Substitutions in a minibinder against a DUF3088 domain-containing protein

The binder covers a surface made of a helix, its neighbouring loops and a little of one strand on the target, a DUF3088 domain-containing protein from Alphaproteobacteria. The helix offers a tryptophan and several small or nonpolar residues, while the loops mix prolines, aromatic rings and charges. The 63-residue binder meets this surface with its second and third helices.

Target sequence: MPRDHLFLLAPDFVDPAYPGRRFYCWHCALIEGVLAGFPALAGRLDVTRLPWPRPRQALIDRVGEAHQSLPLLVLAADAPDCLATRRHGAVRFIADMDAILRALHERHGIPEPHP

Starting binder: MSELDKMIEEVKKQLSPKQLKRFEEMAEQVREQMKKNGASKKTVFYMMNFLKYYANLLKEEKE

Predicted starting complex, target first:
């Protein structure tokens, strides 16, 4: 696996517990905004957008059944260990939105917004 | 008035009536969440970009 792999929940989804309503994941929308604002980033990452229903098999195959929440960033093998917050076997990953954004900054040079 | 409001008005010109309804619903949800959270300049910037991305998704969907 040669590149960092970002998993996001696709926006504008339905949940059968709430018929007639549509939803989005706030954290995934933020990361979509980062991707849209820095198009060069899209060429440096693999990005998979998943539909809402579980099981989320593409995610399970990478990080196990226990870690199906999104967003989630699977780190490439060359990533520094200090960026990882979780492990599944040899796979290192990040499930916290702020840590994902920091890792994208550190690894791919996303500039910080001027304060 | 706001940069978000200005962007929304520009995007609406590009959307069909069905697309516009869905876009406005998403934009309202985003606006409400930013108000609840006291969104920073950074957050507003990213969410404006998300709404532009979402508008493009709507334009690419089959009607």
């Amino acid at each position: 696996m040669p590149r960092d792999h970002l998993f996001l929940l696709a926006p504008d989804f339905v949940d059968p517990a709430y018929p007639g309503r549509r939803f989005y994941c706030w954290h995934c929308a933020l990361i979509e905004g980062v991707l849209a604002g820095f198009p060069a980033l899209a060429g440096r990452l693999d990005v998979t957008r998943l539909p809402w229903p579980r099981p989320r098999q593409a995610l399970i195959d990478r990080v196990g059944e226990a870690h199906q929440s999104l967003p989630l960033l699977v780190l490439a093998a060359d990533a520094p260990d200090c960026l990882a917050t979780r492990r599944h076997g040899a796979v290192r990953f990040i499930a916290d939105m702020d840590a994902i954004l920091r890792a994208l900054h550190e690894r791919h040079g996303i500039p910080e917004p001027h304060p | 008035m706001s940069e978000l409001d200005k962007m929304i008005e520009e995007v609406k010109k590009q959307l069909s009536p069905k697309q516009l309804k869905r876009f406005e619903e998403m934009a309202e949800q985003v606006r409400e969440q930013m108000k609840k959270n006291g969104a920073s300049k950074k957050t507003v910037f990213y969410m404006m970009n998300f709404l532009k991305y979402y508008a493009n998704l709507l334009k690419e969907e089959k009607e």

All structures and binding effects here are computed, not measured. Each variant is built on the best design so far and compared with it, and its substitutions carry forward only if the modelled interaction gets stronger. Target residues are labelled as such; all others are the binder's.

1. Problem: V30 in helix 2 rests against target Y24, and Y46 in helix 3 covers target L30, G33 and V34. What does V30→Y/Y46→L do? Solution: The modelled interaction gets much weaker, and the binder can no longer be placed reliably. Crowding at position 30 or lost coverage at 46 could be responsible, but this variant cannot separate them.

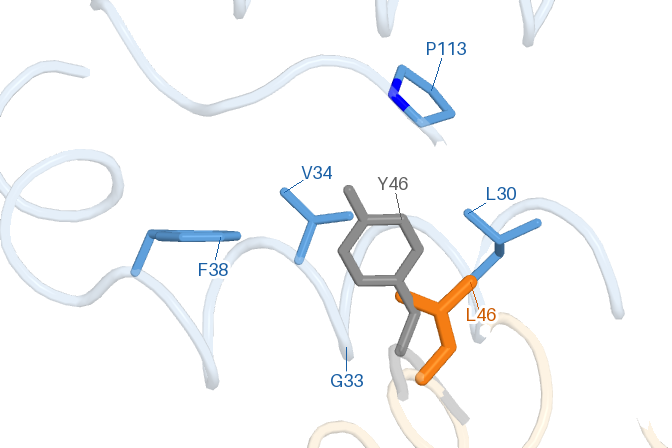
Y46→L is shown with target L30, G33, V34, F38 and P113, with the old side chain gray, the new one orange and target residues blue. Here and below, any dashes link polar atoms that lie close in one sampled model; the text goes by what most predictions agree on, which may be fewer bonds.

2. Problem: V30→M puts a longer, flexible side chain in place of the valine touching target Y24. How does it fare? Solution: The modelled interaction weakens. Methionine still touches target Y24, so the contacts offer no clear explanation, though compact valine may fit the space better.

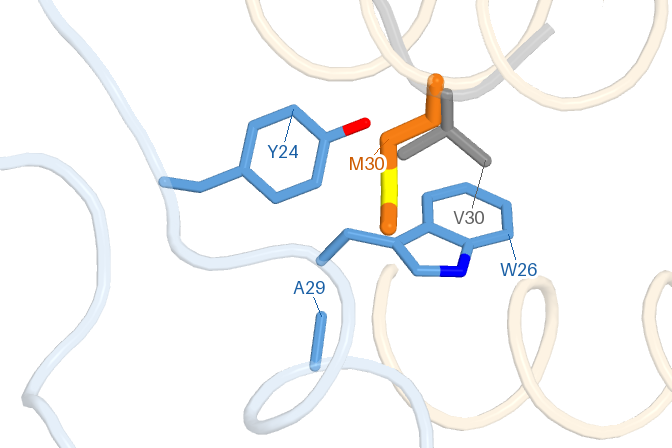
V30→M is shown with target Y24, W26 and A29.

3. Problem: F50 in helix 3 lies against target P11, A29 and E32. What follows from F50→H? Solution: A far weaker modelled interaction results, with no dependable bound arrangement. The smaller, more polar ring probably makes a poor partner for the target's proline and alanine.

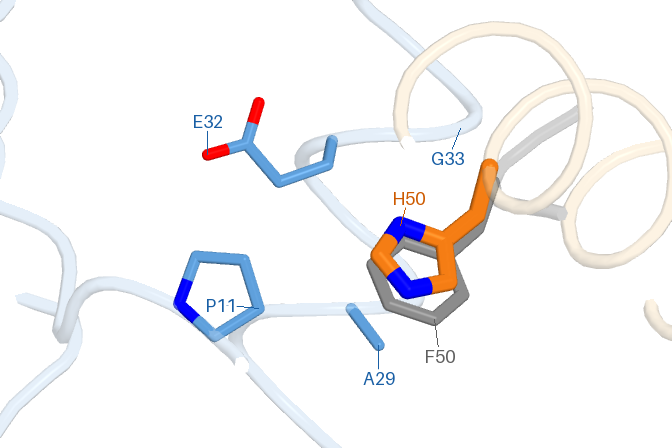
F50→H appears beside target P11, A29, E32 and G33.

4. Problem: Binder R22 in helix 2 forms a salt bridge with target D12 while lying near the like charge of target R22. F50 touches target P11, A29 and E32. What about R22→Q/F50→Y? Solution: The modelled interaction weakens sharply. Q22 only grazes target D12, whereas Y50 keeps the same partners. The lost salt bridge, a hydroxyl in nonpolar surroundings, or both may be the cause.

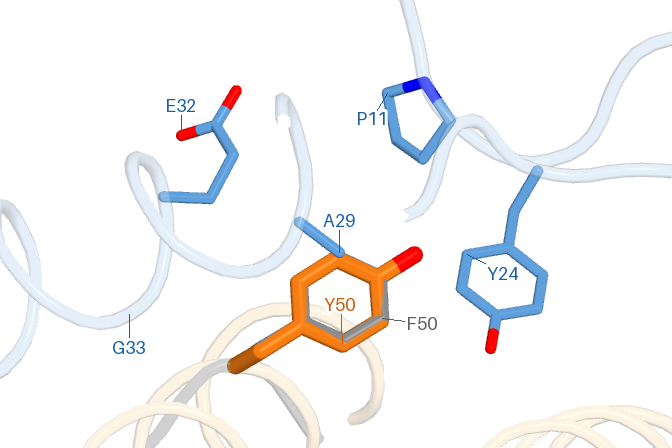
F50→Y is shown among target P11, Y24, A29, E32 and G33.

5. Problem: In helix 2, F23 has no lasting contact with the target, and Q33 leans on target W26. What is the effect of F23→Y/Q33→H? Solution: The modelled interaction gets stronger, and both substitutions are kept. Y23 still lacks a steady partner, while H33 lies against target W26. Ring-to-ring packing is a plausible reason, but neither substitution is tested alone.

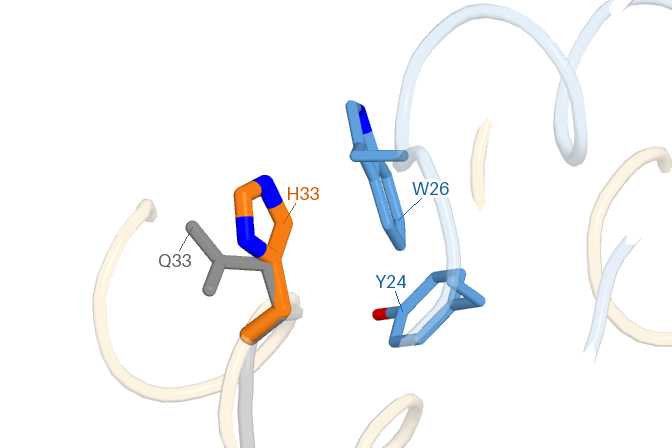
Q33→H appears with target Y24 and W26.

6. Problem: Y53 in helix 3 touches target E32 and hydrogen bonds to target R49. How does Y53→E compare? Solution: It weakens the modelled interaction. E53 loses both partners and merely brushes target A36. Elsewhere, Y54 gains contact with target P11 and K42 leaves target P113. Glutamate lacks the ring's reach and may be repelled by target E32.

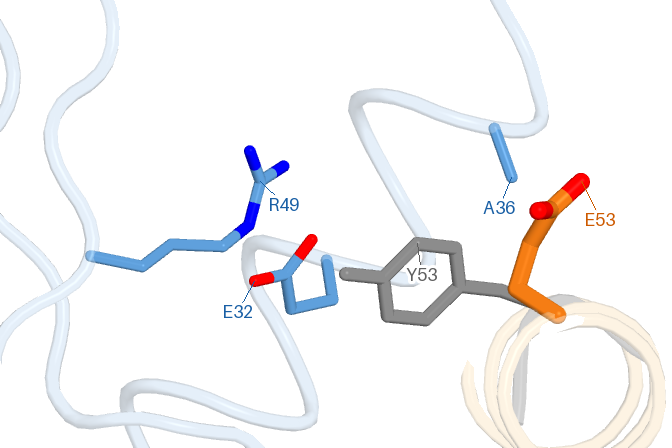
Y53→E is shown near target E32, A36 and R49.

7. Problem: In helix 3, M47 sits against target W26, A29 and L30, while K52 has no steady target partner. What does M47→F/K52→R bring? Solution: The modelled interaction becomes much weaker. F47 keeps the methionine's partners and R52 finds none. N49 gains a hydrogen bond to the backbone of target G33, but M34 and T43 both lose target W26, suggesting disturbed packing around the tryptophan.

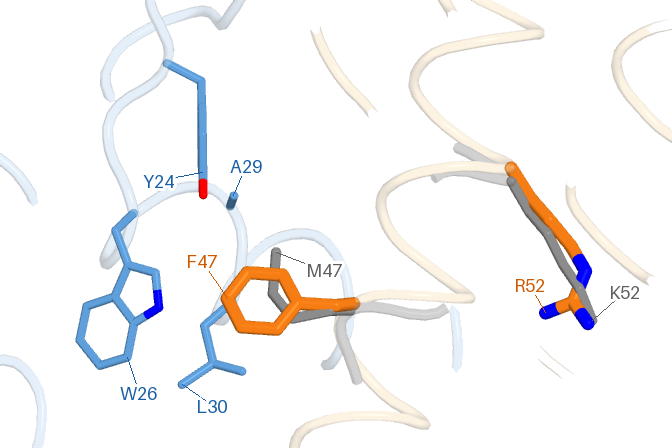
M47→F/K52→R is shown with target Y24, W26, A29 and L30.

8. Problem: What happens with M47→F alone, at the same site against target W26, A29 and L30? Solution: Again the modelled interaction is far weaker. The same contacts are gained and lost, so this substitution suffices to do the damage. A rigid ring probably pushes M34 and T43 away from target W26, where flexible methionine accommodates them.

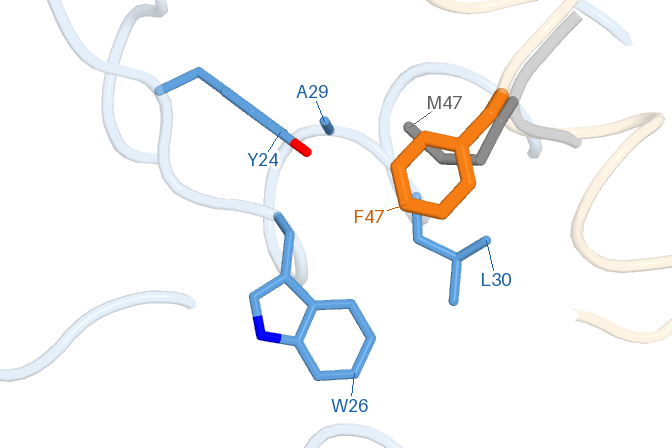
M47→F appears beside target Y24, W26, A29 and L30.

9. Problem: N37 in helix 2 makes no consistent target contact. What comes of N37→K? Solution: The modelled interaction is essentially unchanged, so the substitution is not adopted. K37 reaches target W26, H33 hydrogen bonds to target Y24, and N49 to the backbone of target G33. These added contacts do not explain the flat result.

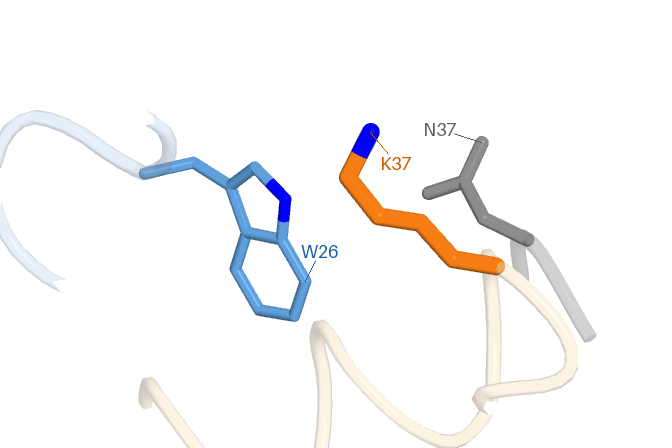
N37→K is shown with target W26.

10. Problem: M26 in helix 2 contacts target D12 and Y24. How does M26→I fare? Solution: It strengthens the modelled interaction and joins the best design so far. I26 keeps both partners and adds target R22 and F23. E25 and Q29 now hydrogen bond to the backbone of target R22, with E25 also resting against that residue. The shorter, branched side chain seems to let helix 2 settle against this loop.

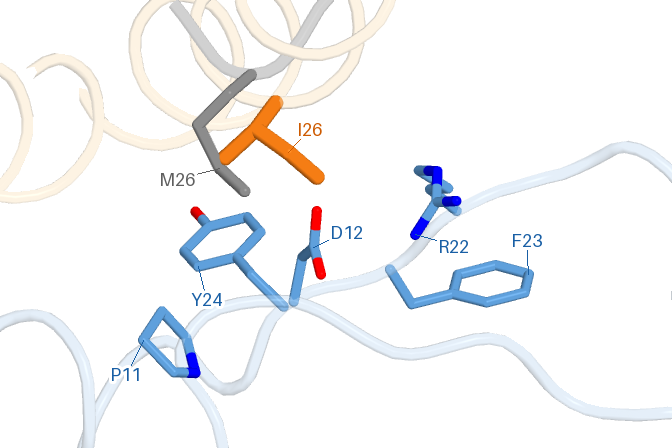
M26→I appears among target P11, D12, R22, F23 and Y24.

11. Problem: Q29 hydrogen bonds to the backbone of target R22 and touches target Y24. What does Q29→K do? Solution: The modelled interaction stays about level, and Q29 remains. Lysine keeps the contact with target Y24, loses the hydrogen bond and approaches the positive charge of target R21. This suggests that the hydrogen bond is dispensable.

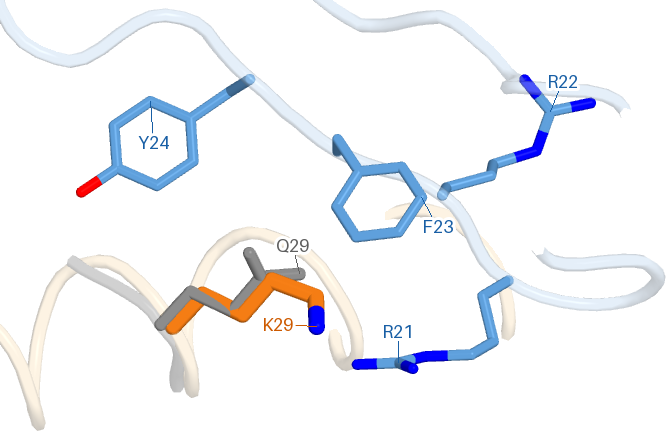
Q29→K is shown beside target R21, R22, F23 and Y24.

12. Problem: E25 touches target R22 and hydrogen bonds to its backbone. Y54 in helix 3 covers target P11 and D12, hydrogen bonding to the latter. What follows from E25→P/Y54→Q? Solution: The modelled interaction gets far weaker, leaving the binder's placement uncertain. Proline may distort helix 2, and glutamine lacks the tyrosine's broad face, but their shares of the loss are unknown.

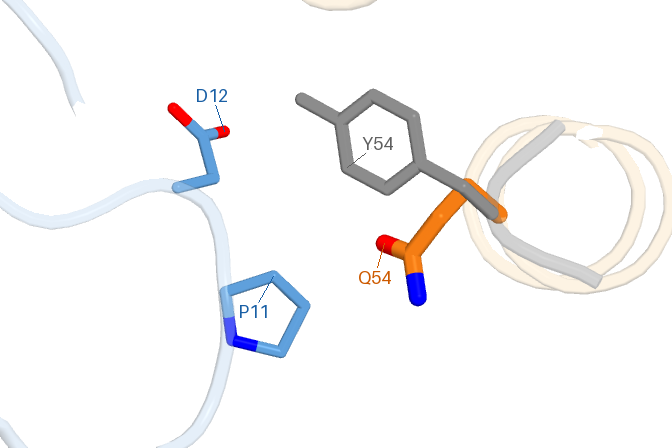
Y54→Q appears with target P11 and D12.

13. Problem: N37 still has no steady target partner. What does N37→K do in the design that now carries I26? Solution: This time the modelled interaction gets stronger, and K37 is kept. It lies against target W26, H33 touches and hydrogen bonds to target Y24, and N49 loses a hydrogen bond to the backbone of target G33. Lysine's long chain and charge suit an aromatic face. Given variant 9, the benefit may depend on how I26 seats the helix.

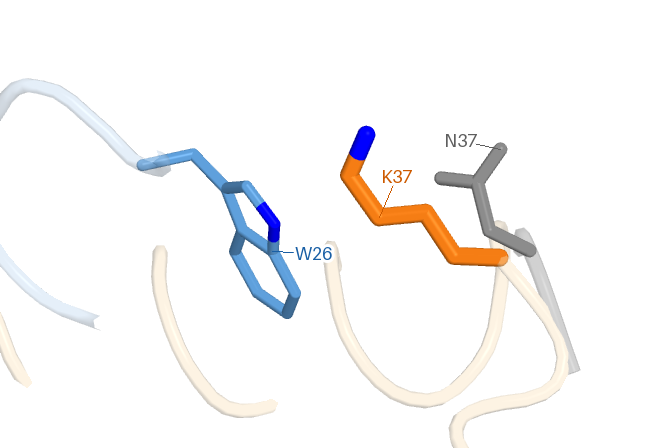
N37→K appears next to target W26.

14. Problem: Binder R22 makes its salt bridge with target D12 and touches the similarly charged target R22. What is the effect of the charge reversal R22→E? Solution: A weaker modelled interaction follows. E22 holds no lasting contact and F50 loses target P11, although N49 regains its hydrogen bond to target G33. Losing the salt bridge probably outweighs any relief from repulsion.

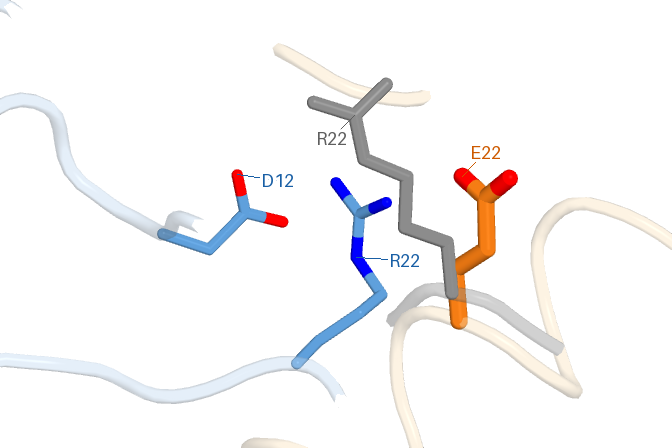
R22→E is shown with target D12 and R22.

15. Problem: How does a shorter acid, R22→D, fare in place of the arginine contacting target D12 and R22? Solution: The modelled interaction weakens here too. D22 touches target R22 without forming a salt bridge, Y54 loses target P11, and N49 hydrogen bonds to target G33. A negative charge cannot replace the pairing with target D12, which likely accounts for the loss.

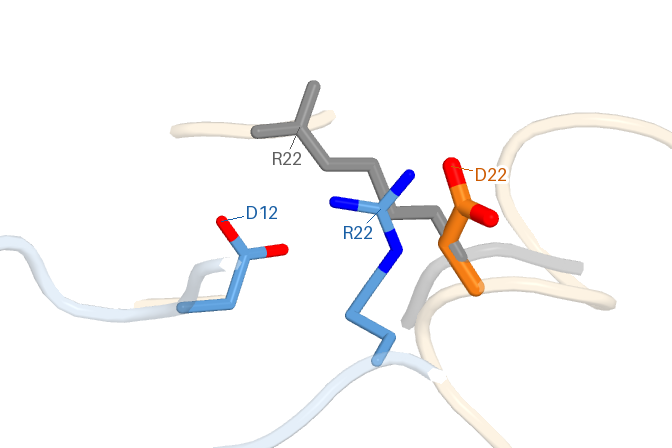
R22→D appears beside target D12 and R22.

16. Problem: R22→H offers a mostly neutral ring where arginine meets target D12 and R22. What results? Solution: The modelled interaction gets weaker. H22 touches target R22 and N49 hydrogen bonds to target G33, but the salt bridge is gone. Every replacement tried here shares that loss, making it the likeliest common cause.

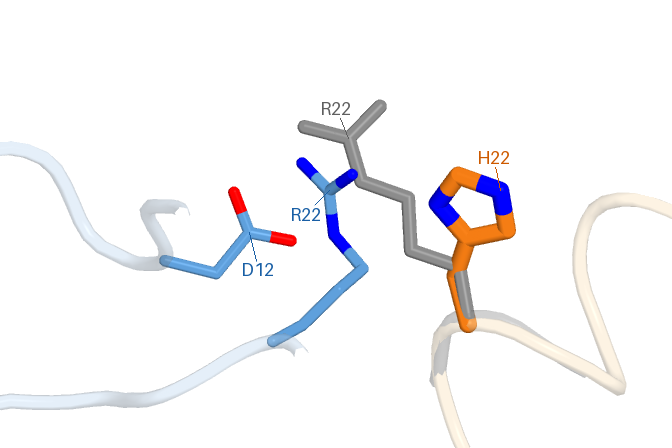
R22→H is shown near target D12 and R22.

17. Problem: Y46 covers target L30, G33, V34 and F38. Y53 touches target P11 and E32 and hydrogen bonds to target R49. What about Y46→L/Y53→L? Solution: The pair weakens the modelled interaction. L46 trades target F38 for target P113, and L53 retains only target E32. F50 gains target Y24, and N49 hydrogen bonds to target G33. These gains apparently fail to replace the tyrosines' contributions, though neither substitution is isolated.

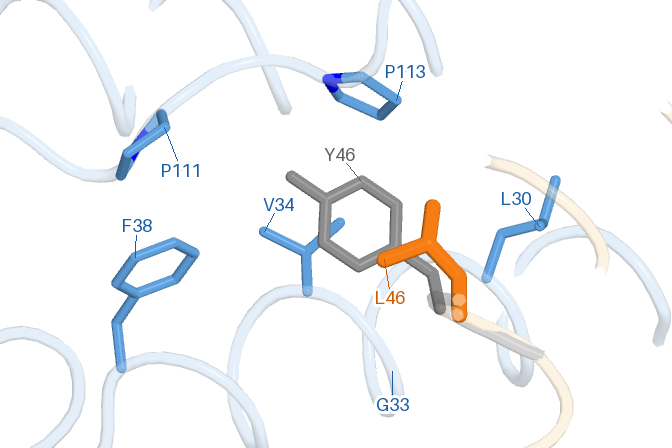
Y46→L appears among target L30, G33, V34, F38, P111 and P113.

18. Problem: F50→I exchanges the ring against target P11, A29 and E32 for a branched nonpolar side chain. How does it compare? Solution: The modelled interaction is much weaker, and no reliable complex emerges. Together with variant 3, this suggests that the site needs both the shape and the nonpolar character of phenylalanine.

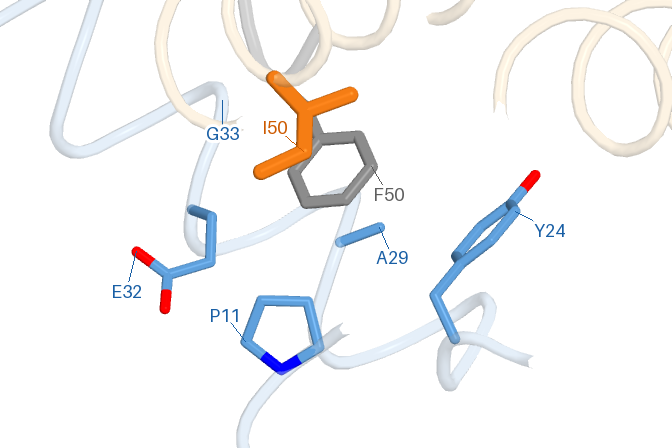
F50→I is shown with target P11, Y24, A29, E32 and G33.

19. Problem: Y54 lies over target P11 and D12 and hydrogen bonds to that aspartate. What does Y54→L do? Solution: It makes the modelled interaction weaker. L54 only skims both residues. Elsewhere, E25 meets target R21, F50 meets target Y24, and N49 hydrogen bonds to target G33. The tyrosine's packing and hydrogen bond probably matter more than these additions.

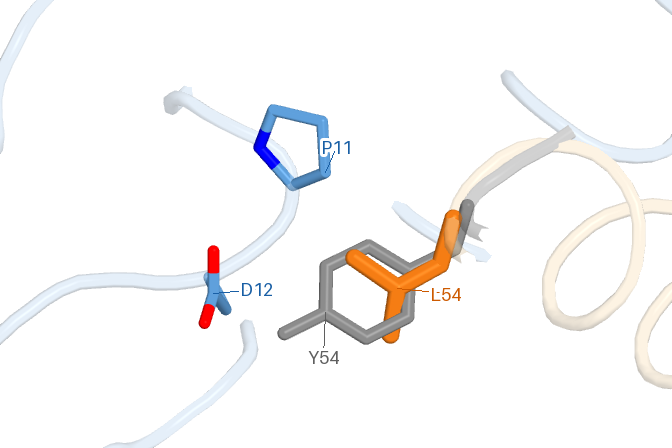
Y54→L appears beside target P11 and D12.

The best design overall is variant 13, which carries F23→Y/M26→I/Q33→H/N37→K. Its modelled interaction is much stronger than that of the starting design, and its interface is predicted with confidence.

Final binder: MSELDKMIEEVKKQLSPKQLKRYEEIAEQVREHMKKKGASKKTVFYMMNFLKYYANLLKEEKE

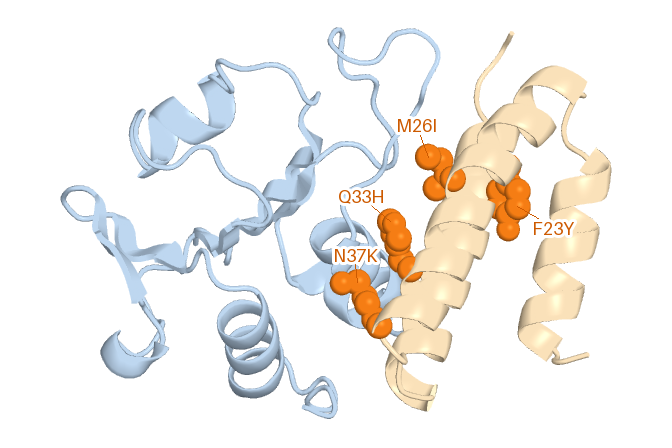
The whole final complex is shown with the target pale blue, the binder pale orange and the side chains that differ from the start as orange spheres.

On helix 3, the predictions favor aromatic side chains around a flexible methionine. Position 50 prefers phenylalanine against target P11, A29 and E32, and position 47 prefers methionine against target W26, A29 and L30. Y53 and Y54 combine packing with hydrogen bonds to target R49 and D12, respectively. Y46 covers the target helix, although it is changed only in paired substitutions and its own value is less certain.

On helix 2, they favor arginine at 22 to pair with target D12, and compact, branched side chains at 26 and 30 beside target Y24. H33, M34 and K37 gather around target W26, with K37 helping only once I26 is present and H33 supported only together with Y23. Position 29 accepts glutamine or lysine.

The predictions argue against removing the salt bridge, putting phenylalanine at 47 or methionine at 30, replacing F50, or giving up the tyrosines at 53 and 54. An extra hydrogen bond is no guarantee of improvement: the one from N49 to target G33 appears in many variants whose modelled interaction is weaker.